# Mutating a minibinder against RPABC3

The target is DNA-directed RNA polymerases I, II, and III subunit RPABC3, from Chlamydomonadales.

Target sequence: MARSQPILFEDVFDVVDKDPDGKKFDSVSRFVCHSDLYEMDLHIDLNTELFPLQRNDKFSLVLAWTLNLDATPGSEKYDAEFPAISGRRTLMDNYDYVMYGKVFKYKDNNMKVEVYISFGGLLMKLAGDPAKLEPIEVDSNVYLLLKKL

Starting binder: NIEVFSFEVTEEEFEKLKKLGEEIKKSLEISYISNFYLLLRKRGIDIDPEEAAPFLYRFKKENGFESLEEALREIRKMSTEELRKRAERFLESI

A model of the two together, with the target as the first chain:
Amino acid sequence: MARSQPILFEDVFDVVDKDPDGKKFDSVSRFVCHSDLYEMDLHIDLNTELFPLQRNDKFSLVLAWTLNLDATPGSEKYDAEFPAISGRRTLMDNYDYVMYGKVFKYKDNNMKVEVYISFGGLLMKLAGDPAKLEPIEVDSNVYLLLKKL
Amino acid sequence: NIEVFSFEVTEEEFEKLKKLGEEIKKSLEISYISNFYLLLRKRGIDIDPEEAAPFLYRFKKENGFESLEEALREIRKMSTEELRKRAERFLESI
């Protein structure tokens, strides 16, 4: 089996700053975040109407290739009628906020990797240790799952 | 300057822009359906994950909303009791 679990990346972040360049949209804010555990740097656009977040808040972040707990495909067939999800329980059950998007850029700068993801136009840049980010592939679709801690 | 803009876009470039727009729309819709499911769970409303999308789309259609974002925004204004009643009616209809 090529993959035994749905999760590609998991970390905990602190919000360092909110809208550092000023607010550009009513319901969307850009956050600068940092993870001490894996020393990751995160810049991310979030819908603050759905996921209220402030400076100094802490949240858990997961990137997953499927919402199915048995790690089966179903996310690529997420159409207007609904994704193929096996069973009544999903990865979403433990989180407060979900976005779906595509990895569109992977930048390798020797000791550091930068991964860029677009969630329907809301952007994410995740930078850090290549080993932690290696499972994330360019042109793949991913779910972002957040839980405020 | 609509005519000037249309002269500057080849047929191939137009098709690429159209495909990009469709992917963005699909990603946004999946995101809103997912967050609608999370809202249902948070309110203790027992809808299977596979039924969240058709429920939200029916609500959108019945109320003439232009997007799932608008539909979800209006659902978030509802009391839990009202949303539960709508969920029960939806489940009885399928």
């Amino acid at each position: 089996m090529a993959r035994s679990q749905p999760i590609l990346f998991e970390d905990v972040f602190d919000v360092v700053d909110k809208d550092p360049d000023g607010k550009k949209f009513d319901s969307v804010s850009r956050f600068v975040c940092h993870s001490d555990l894996y020393e990751m740097d995160l810049h991310i656009d979030l819908n603050t109407e759905l996921f209220p977040l402030q400076r100094n808040d802490k949240f858990s972040l997961v990137l997953a290739w499927t919402l199915n707990l048995d790690a089966t495909p179903g996310s690529e067939k997420y159409d207007a009628e609904f994704p193929a999800i096996s069973g009544r329980r999903t990865l979403m059950d433990n989180y407060d906020y979900v976005m779906y998007g595509k990895v569109f850029k992977y930048k390798d700068n020797n000791m550091k990797v930068e991964v860029y993801i677009s969630f329907g136009g809301l952007l994410m840049k995740l930078a850090g240790d290549p080993a932690k980010l290696e499972p994330i592939e360019v042109d793949s679709n991913v779910y972002l799952l957040l839980k405020k801690l | 300057n609509i005519e000037v803009f249309s002269f500057e876009v080849t047929e191939e470039e137009f098709e690429k822009l159209k495909k990009l727009g469709e992917e963005i729309k699909k990603s946004l819709e999946i995101s809103y359906i997912s967050n609608f499911y999370l809202l249902l769970r948070k309110r203790g409303i027992d809808i299977d994950p596979e039924e969240a999308a058709p429920f939200l789309y029916r609500f959108k259609k019945e109320n003439g909303f232009e997007s799932l974002e608008e539909a979800l925004r209006e659902i978030r204004k509802m009391s839990t009791e009202e949303l539960r009643k709508r969920a029960e009616r939806f489940l009885e209809s399928i």

Every structure and change in binding described here is a computed prediction, not a measurement.

## Trial 1: Ser6Phe/Ile24Gln

Binder Ser6, in helix 1, has no lasting target contact, while Ile24, in helix 2, rests on target Gly120. Does Ser6Phe/Ile24Gln improve on the starting design, the first incumbent?

Prediction: No, they are roughly equal, and the incumbent stays. Phe6 meets target Arg30 and His43, and Gln24 keeps Gly120 while hydrogen-bonding to target Ser118. The added contacts bring no evident benefit.

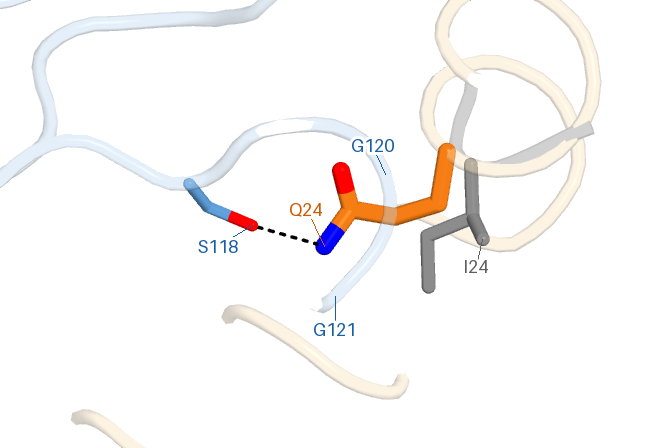
Ile24Gln, with the old side chain gray, the new one orange, and target Ser118, Gly120 and Gly121 blue. Dashes in these pictures mark polar contacts in a single prediction; some don't hold up in repeat predictions, and the text doesn't count them.

## Trial 2: Pro49Arg/Arg76Asn

Pro49, in helix 3, lies against target Ile85, Arg88 and Thr90. Arg76, in helix 4, touches target Leu50 and holds Glu49 by a salt bridge and a backbone hydrogen bond. Would these mutations compromise the binder's hold?

Prediction: Yes, probably severely. Arg49 hydrogen-bonds to target Tyr78 but abandons the proline's packing, and Asn76 scarcely reaches Glu49. Either loss could be responsible.

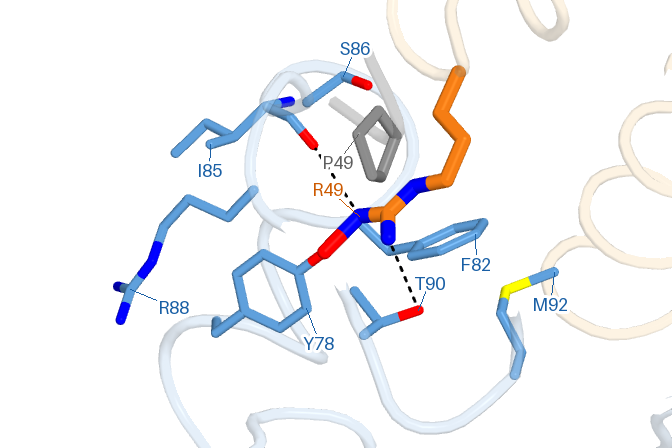
Pro49Arg with target Tyr78, Ile85, Arg88 and Thr90.

## Trial 3: Asn35Tyr/Pro49Tyr/Glu51Val/Arg73Asn

Asn35, in helix 2, touches target Leu50 and hydrogen-bonds to the Val98 backbone. Pro49 sits on the target's Ile85 loop, Arg73 pairs with target Glu49, and Glu51 has no regular partner. Do these mutations reduce affinity?

Prediction: Yes, computed affinity falls sharply. No reliable pose emerges, so crowding by the bulky tyrosines and loss of polar bonds are only possible explanations.

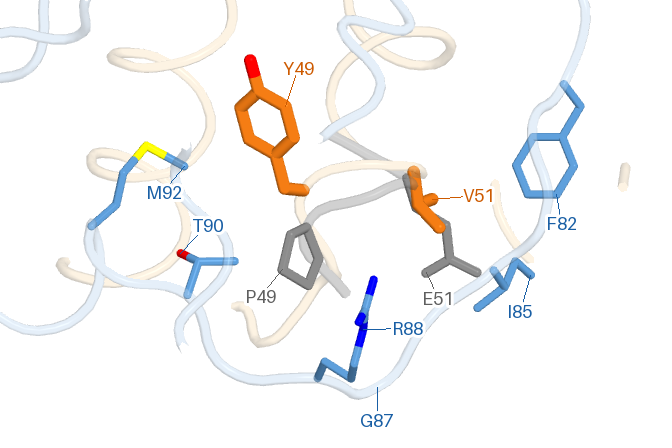
Pro49Tyr/Glu51Val with target Phe82, Ile85 and Arg88.

## Trial 4: Ile30Ser/Pro49Glu

Ile30, in helix 2, leans on target Tyr78 and Tyr100, and Pro49 on the target's Ile85 loop. Is this variant an improvement on the incumbent?

Prediction: No, it is a large step backward. Neither new residue keeps a steady contact, the binder shifts, and its Glu23 loses a salt bridge to target Lys102. Polar side chains probably substitute poorly for this nonpolar packing.

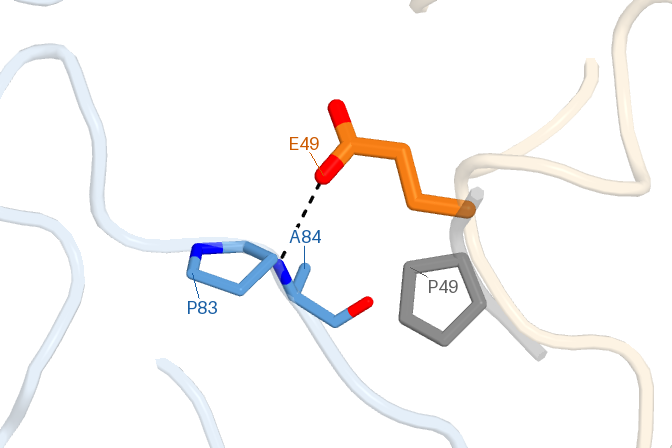
Pro49Glu with target Pro83 and Ala84, the old binder overlaid on the new pose.

## Trial 5: Leu28Lys/Leu38Phe/Arg41Tyr/Glu51Thr

Along helix 2, Leu28 touches target Gly120, Leu38 nestles among target Met92, Asp96, Tyr97 and Val98, and Arg41 pairs with target Asp93. Glu51 is unengaged. Would these mutations loosen the hold?

Prediction: Yes, the expected hold is much weaker. The binder cannot be placed with confidence. Possible causes include a charge in a packing position, an oversized ring at 38 and the missing salt bridge.

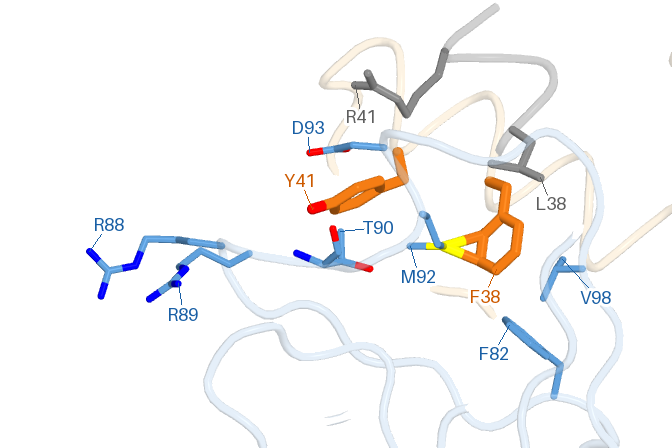
Leu38Phe/Arg41Tyr with target Met92, Asp93 and Val98.

## Trial 6: Ser31Lys/Leu38Trp/Glu51Ala/Ala53Phe

Ser31 hydrogen-bonds to the target's Tyr100 backbone, and Leu38 adjoins target Met92 and Val98. In helix 3, Ala53 grazes target Phe82 and Glu51 has no partner. Does this combination lower affinity?

Prediction: Yes, modelled affinity drops greatly. The pose is too uncertain to read, but the larger residues at 31, 38 and 53 may not fit.

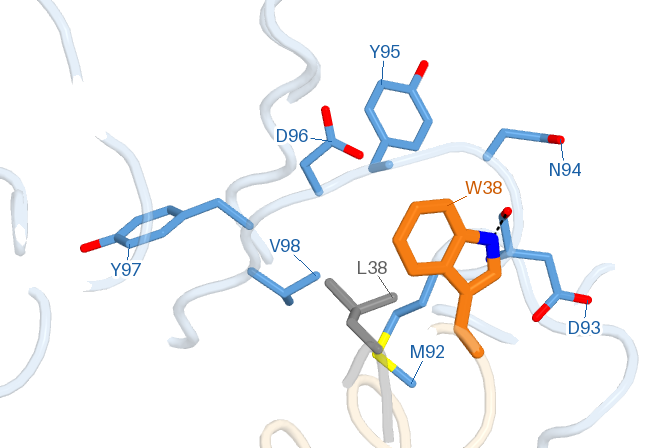
Leu38Trp with target Met92, Asp96, Tyr97 and Val98.

## Trial 7: Ile2Pro/Glu13Asp/Ser31Thr/Ser34Leu

Ile2 and Glu13 lack steady contacts. Ser31 bonds to the target's Tyr100 backbone, and Ser34, a helical turn along, touches target Val98. Does this variant improve on the incumbent?

Prediction: Yes, and it becomes the incumbent. In a shifted pose, Leu34 reaches target Leu67, Phe82, Pro83, Met92, Val98 and Tyr143. Asp13 forms a salt bridge with target Lys105, Thr31 keeps the backbone bond and adds target Met99, and Pro2 remains unengaged. Filling a hydrophobic pocket and pairing charges plausibly both help, though neither is tested alone.

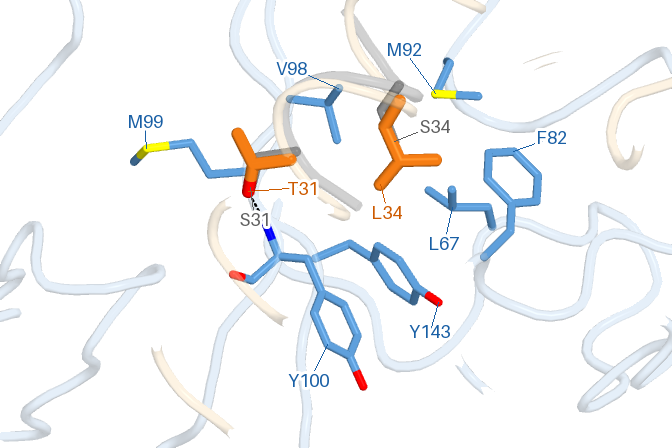
Ser34Leu/Ser31Thr with target Leu67, Phe82, Met92, Val98 and Tyr100.

## Trial 8: Glu22Pro/Ile24Gln

In helix 2, Glu22 makes no persistent contact and Ile24 covers target Gly120. Would this pair compromise the hold?

Prediction: Unlikely; the modelled hold stays about the same, and the incumbent remains. Pro22 finds no partner, and Gln24 again keeps Gly120 and bonds to target Ser118. That bond may merely repay the cost of taking a polar group out of water.

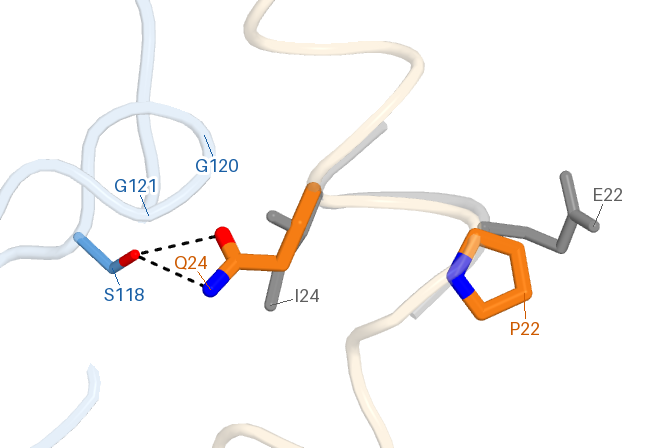
Ile24Gln/Glu22Pro with target Ser118, Gly120 and Gly121.

## Trial 9: Lys16Ser/Glu23His/Glu69Val/Arg76His

Lys16 brushes target Phe104, and Glu23 pairs with target Lys102. Glu69 hydrogen-bonds to target Ser27 near the like-charged target Glu49, while Arg76 bonds to the Glu49 backbone and touches target Leu50. Do these mutations reduce affinity?

Prediction: Yes, predicted affinity declines. Ser16 and Val69 disengage, and His76 retains only Leu50. His23 touches target Gly101 and Lys102 and hydrogen-bonds to Asn141, which may not make up for the lost salt bridge and hydrogen bonds.

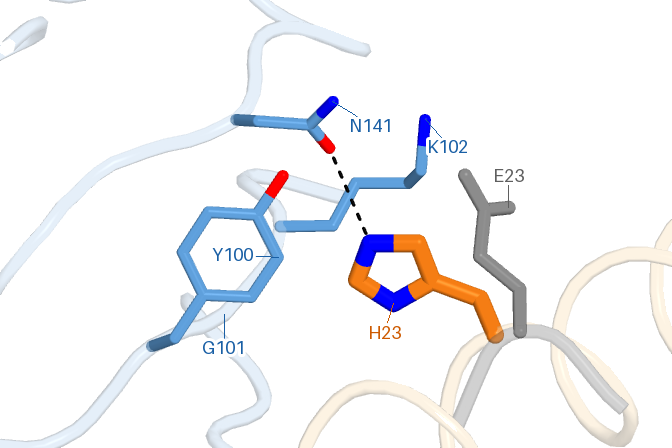
Glu23His with target Gly101, Lys102 and Asn141.

## Trial 10: Val9Leu/Thr31Ser

Val9, in the loop after helix 1, has no steady partner. Thr31 touches target Met99 and bonds to the Tyr100 backbone. Is this pair an improvement on the incumbent?

Prediction: Yes, and both mutations are carried forward. Leu9 reaches target Phe104 and Tyr116, while the restored Ser31 keeps threonine's contacts. Binder Lys16 gains a hydrogen bond to the Phe104 backbone and a salt bridge to target Asp139. Leucine's longer reach is a plausible reason, but serine may contribute.

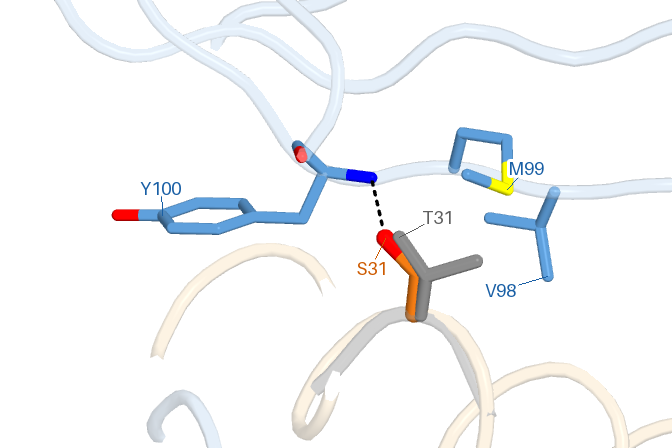
Thr31Ser with target Val98, Met99 and Tyr100.

## Trial 11: Asp13Glu/Arg76Tyr

Asp13, early in helix 2, pairs with target Lys105. Arg76 engages the target's Glu49 backbone and Leu50. Would these mutations weaken the hold?

Prediction: Yes, a weaker hold is expected. Glu13 disengages, Tyr76 keeps only Leu50, and binder Lys16 loses its bridge to target Asp139. Polar links lost at both sites probably account for the decline.

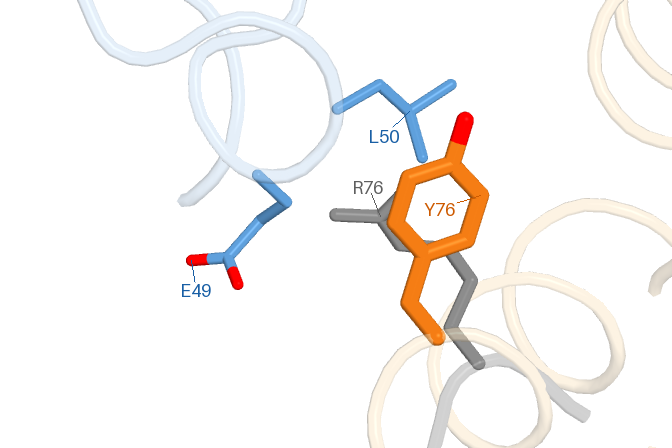
Arg76Tyr with target Glu49 and Leu50.

## Trial 12: Ser6Phe/Asp13Glu

Ser6 now skims target Asp21 and Arg30, and Asp13 pairs with target Lys105. Does this combination reduce affinity?

Prediction: Yes, computed affinity falls. Phe6 meets target His43, and Glu13 keeps the salt bridge this time, so the mutated residues' contacts do not explain the result. Packing lost elsewhere may: binder Phe7, Leu9 and Leu20 part from target Arg30, Tyr116 and Lys102, respectively.

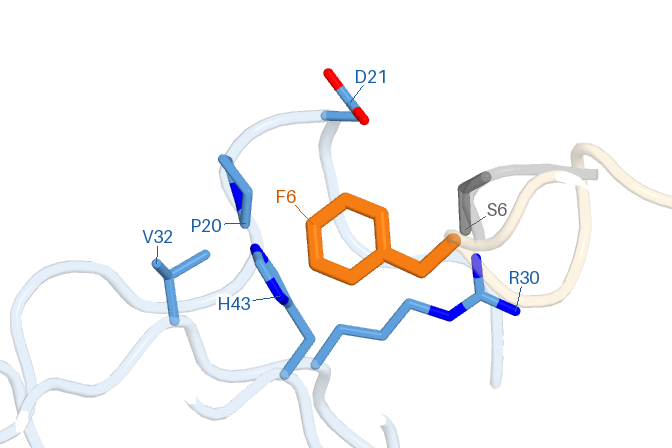
Ser6Phe with target Asp21, Arg30 and His43.

## Trial 13: Leu17Ser/Ile30Leu

In helix 2, Leu17 rests on target Phe104, and Ile30 on target Pro83 and Tyr100. Does this variant improve on the incumbent?

Prediction: No, it is far worse. Leu30 keeps those partners and adds target Phe82, but Ser17 loses contact, and neighbouring Lys16 gives up its bonds to target Phe104 and Asp139. Uncovering Phe104 seems the likelier cause, although the mutations are not separated.

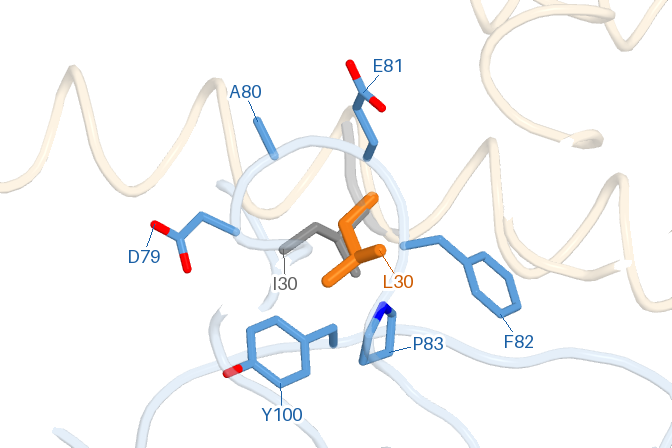
Ile30Leu with target Phe82, Pro83 and Tyr100.

## Trial 14: Lys26Tyr/Ser27Gln

Midway along helix 2, Lys26 just reaches target Ala80, and binder Ser27 lies against target Tyr100. Would these mutations compromise the hold?

Prediction: Yes, the modelled hold loosens. Both new residues touch Tyr100; Tyr26 adds target Tyr78, and Gln27 bonds to the target's Gly120 backbone. However, binder Lys16 and Arg41 lose bonds to target Asp139 and Arg88, respectively, suggesting that extra bulk unsettles the helix's ends.

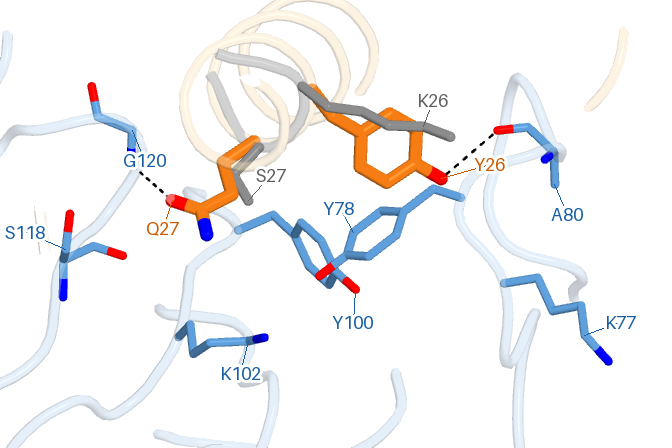
Ser27Gln/Lys26Tyr with target Tyr78, Tyr100 and Gly120.

## Trial 15: Phe7Met/Leu28Glu/Leu34Phe/Asp48Glu

Phe7, in helix 1, contacts target Arg30, His43 and Leu123 through Lys125. Leu28 touches target Gly120, Leu34 fills the hydrophobic pocket, and loop residue Asp48 pairs with target Arg88. Do these mutations lower affinity?

Prediction: Yes, expected affinity is lower. Met7 trades target Lys125 for Ile44, Phe34 trades target Phe82 for Ile85, Glu28 hardly meets Gly120, and Glu48 keeps the bridge. Lost packing at 28 or an altered fit at 7 and 34 could be responsible.

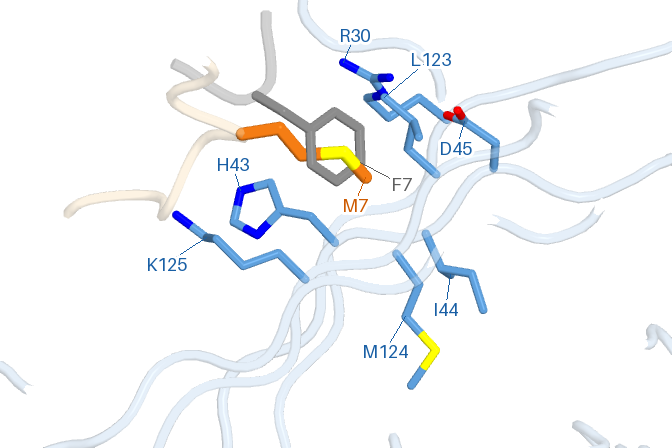
Phe7Met with target Arg30, His43, Ile44 and Lys125.

## Trial 16: Leu17Tyr/Leu20Met/Glu23Thr/Leu34Glu

Leu17 covers target Phe104, Leu20 touches target Lys102, Glu23 pairs with that lysine, and Leu34 occupies the pocket. Is this variant better than the incumbent?

Prediction: No, it is a major step backward. Tyr17 moves to target Ser118 and Gly121, Met20 adds Phe104, and Thr23 loses the salt bridge. Glu34 sits among target Ile85, Met92, Val98 and Tyr143, where burying a charge is probably costly, though the other mutations may share the blame.

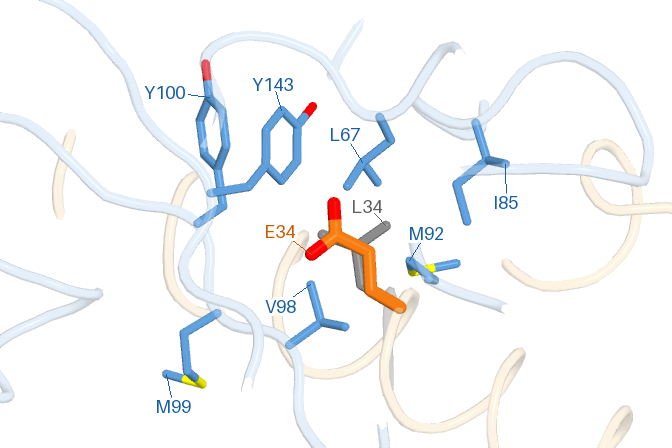
Leu34Glu with target Ile85, Met92, Val98 and Tyr143.

## Trial 17: Phe7Ser/Leu9Phe/Ile24Arg/Leu72Tyr

Phe7 lies across the target's His43 and Leu123 strands, and Leu9 touches target Phe104 and Tyr116. Ile24 meets target Gly120, and Leu72, in helix 4, target Leu50. Would these mutations weaken the hold?

Prediction: Yes, the computed hold weakens. Phe9 adds target Lys105, and Arg24 and Tyr72 keep the old partners, but Ser7 disengages. Losing that aromatic ring may be the main cost, even though binder Phe5 takes over some of its contacts.

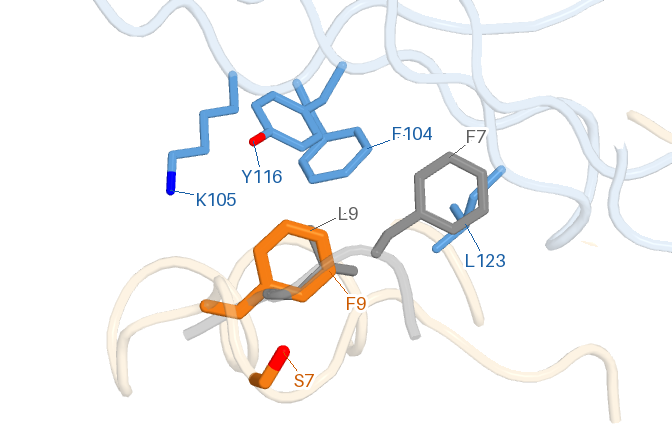
Phe7Ser/Leu9Phe with target Phe104, Lys105, Tyr116 and Leu123, the old binder overlaid on the new pose.

## What this target wants from a binder

The best predicted design is the incumbent from trial 10, which differs from the start by Ile2Pro/Val9Leu/Glu13Asp/Ser34Leu.

Final binder: NPEVFSFELTEEDFEKLKKLGEEIKKSLEISYILNFYLLLRKRGIDIDPEEAAPFLYRFKKENGFESLEEALREIRKMSTEELRKRAERFLESI

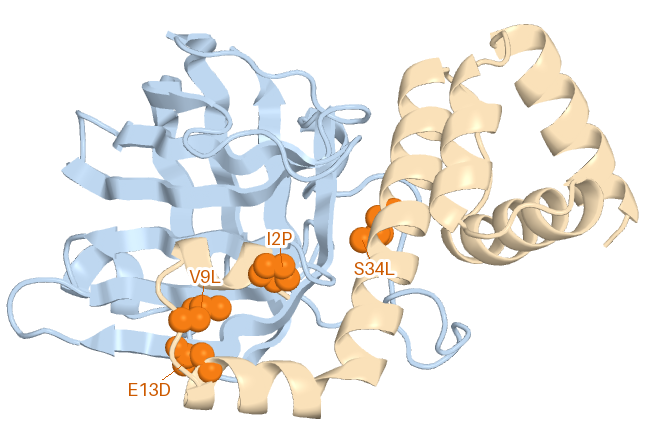
The final complex, with the target pale blue, the binder pale orange and side chains that differ from the start as orange spheres.

The predictions favor an interface carried by helix 2, with medium-sized hydrophobic side chains: Leu34 in the target pocket of Leu67, Phe82, Met92, Val98 and Tyr143, Leu38 beside it, and Leu17 joining loop residue Leu9 on target Phe104. Binder Phe7, Leu28, Ile30 and Pro49 extend the nonpolar packing. Small residues suit binder positions 27 and 31, with Ser31 and Asn35 hydrogen-bonding to the target backbone.

Around this core, they favor complementary charges. Binder Asp13, Glu23 and Asp48 face target Lys105, Lys102 and Arg88, respectively, while binder Lys16, Arg41 and Arg73 face target Asp139, Asp93 and Glu49. Binder Arg76 adds a bond to the Glu49 backbone.

They disfavor charges at binder positions 28 and 34, aromatic rings at 38, serine at 7, 17 or 30, glutamate at 13, and replacement of Glu23, Pro49 or Arg76. Each warning is inferred from combined mutations. New contacts alone do not ensure better predicted binding, especially when established ones are lost.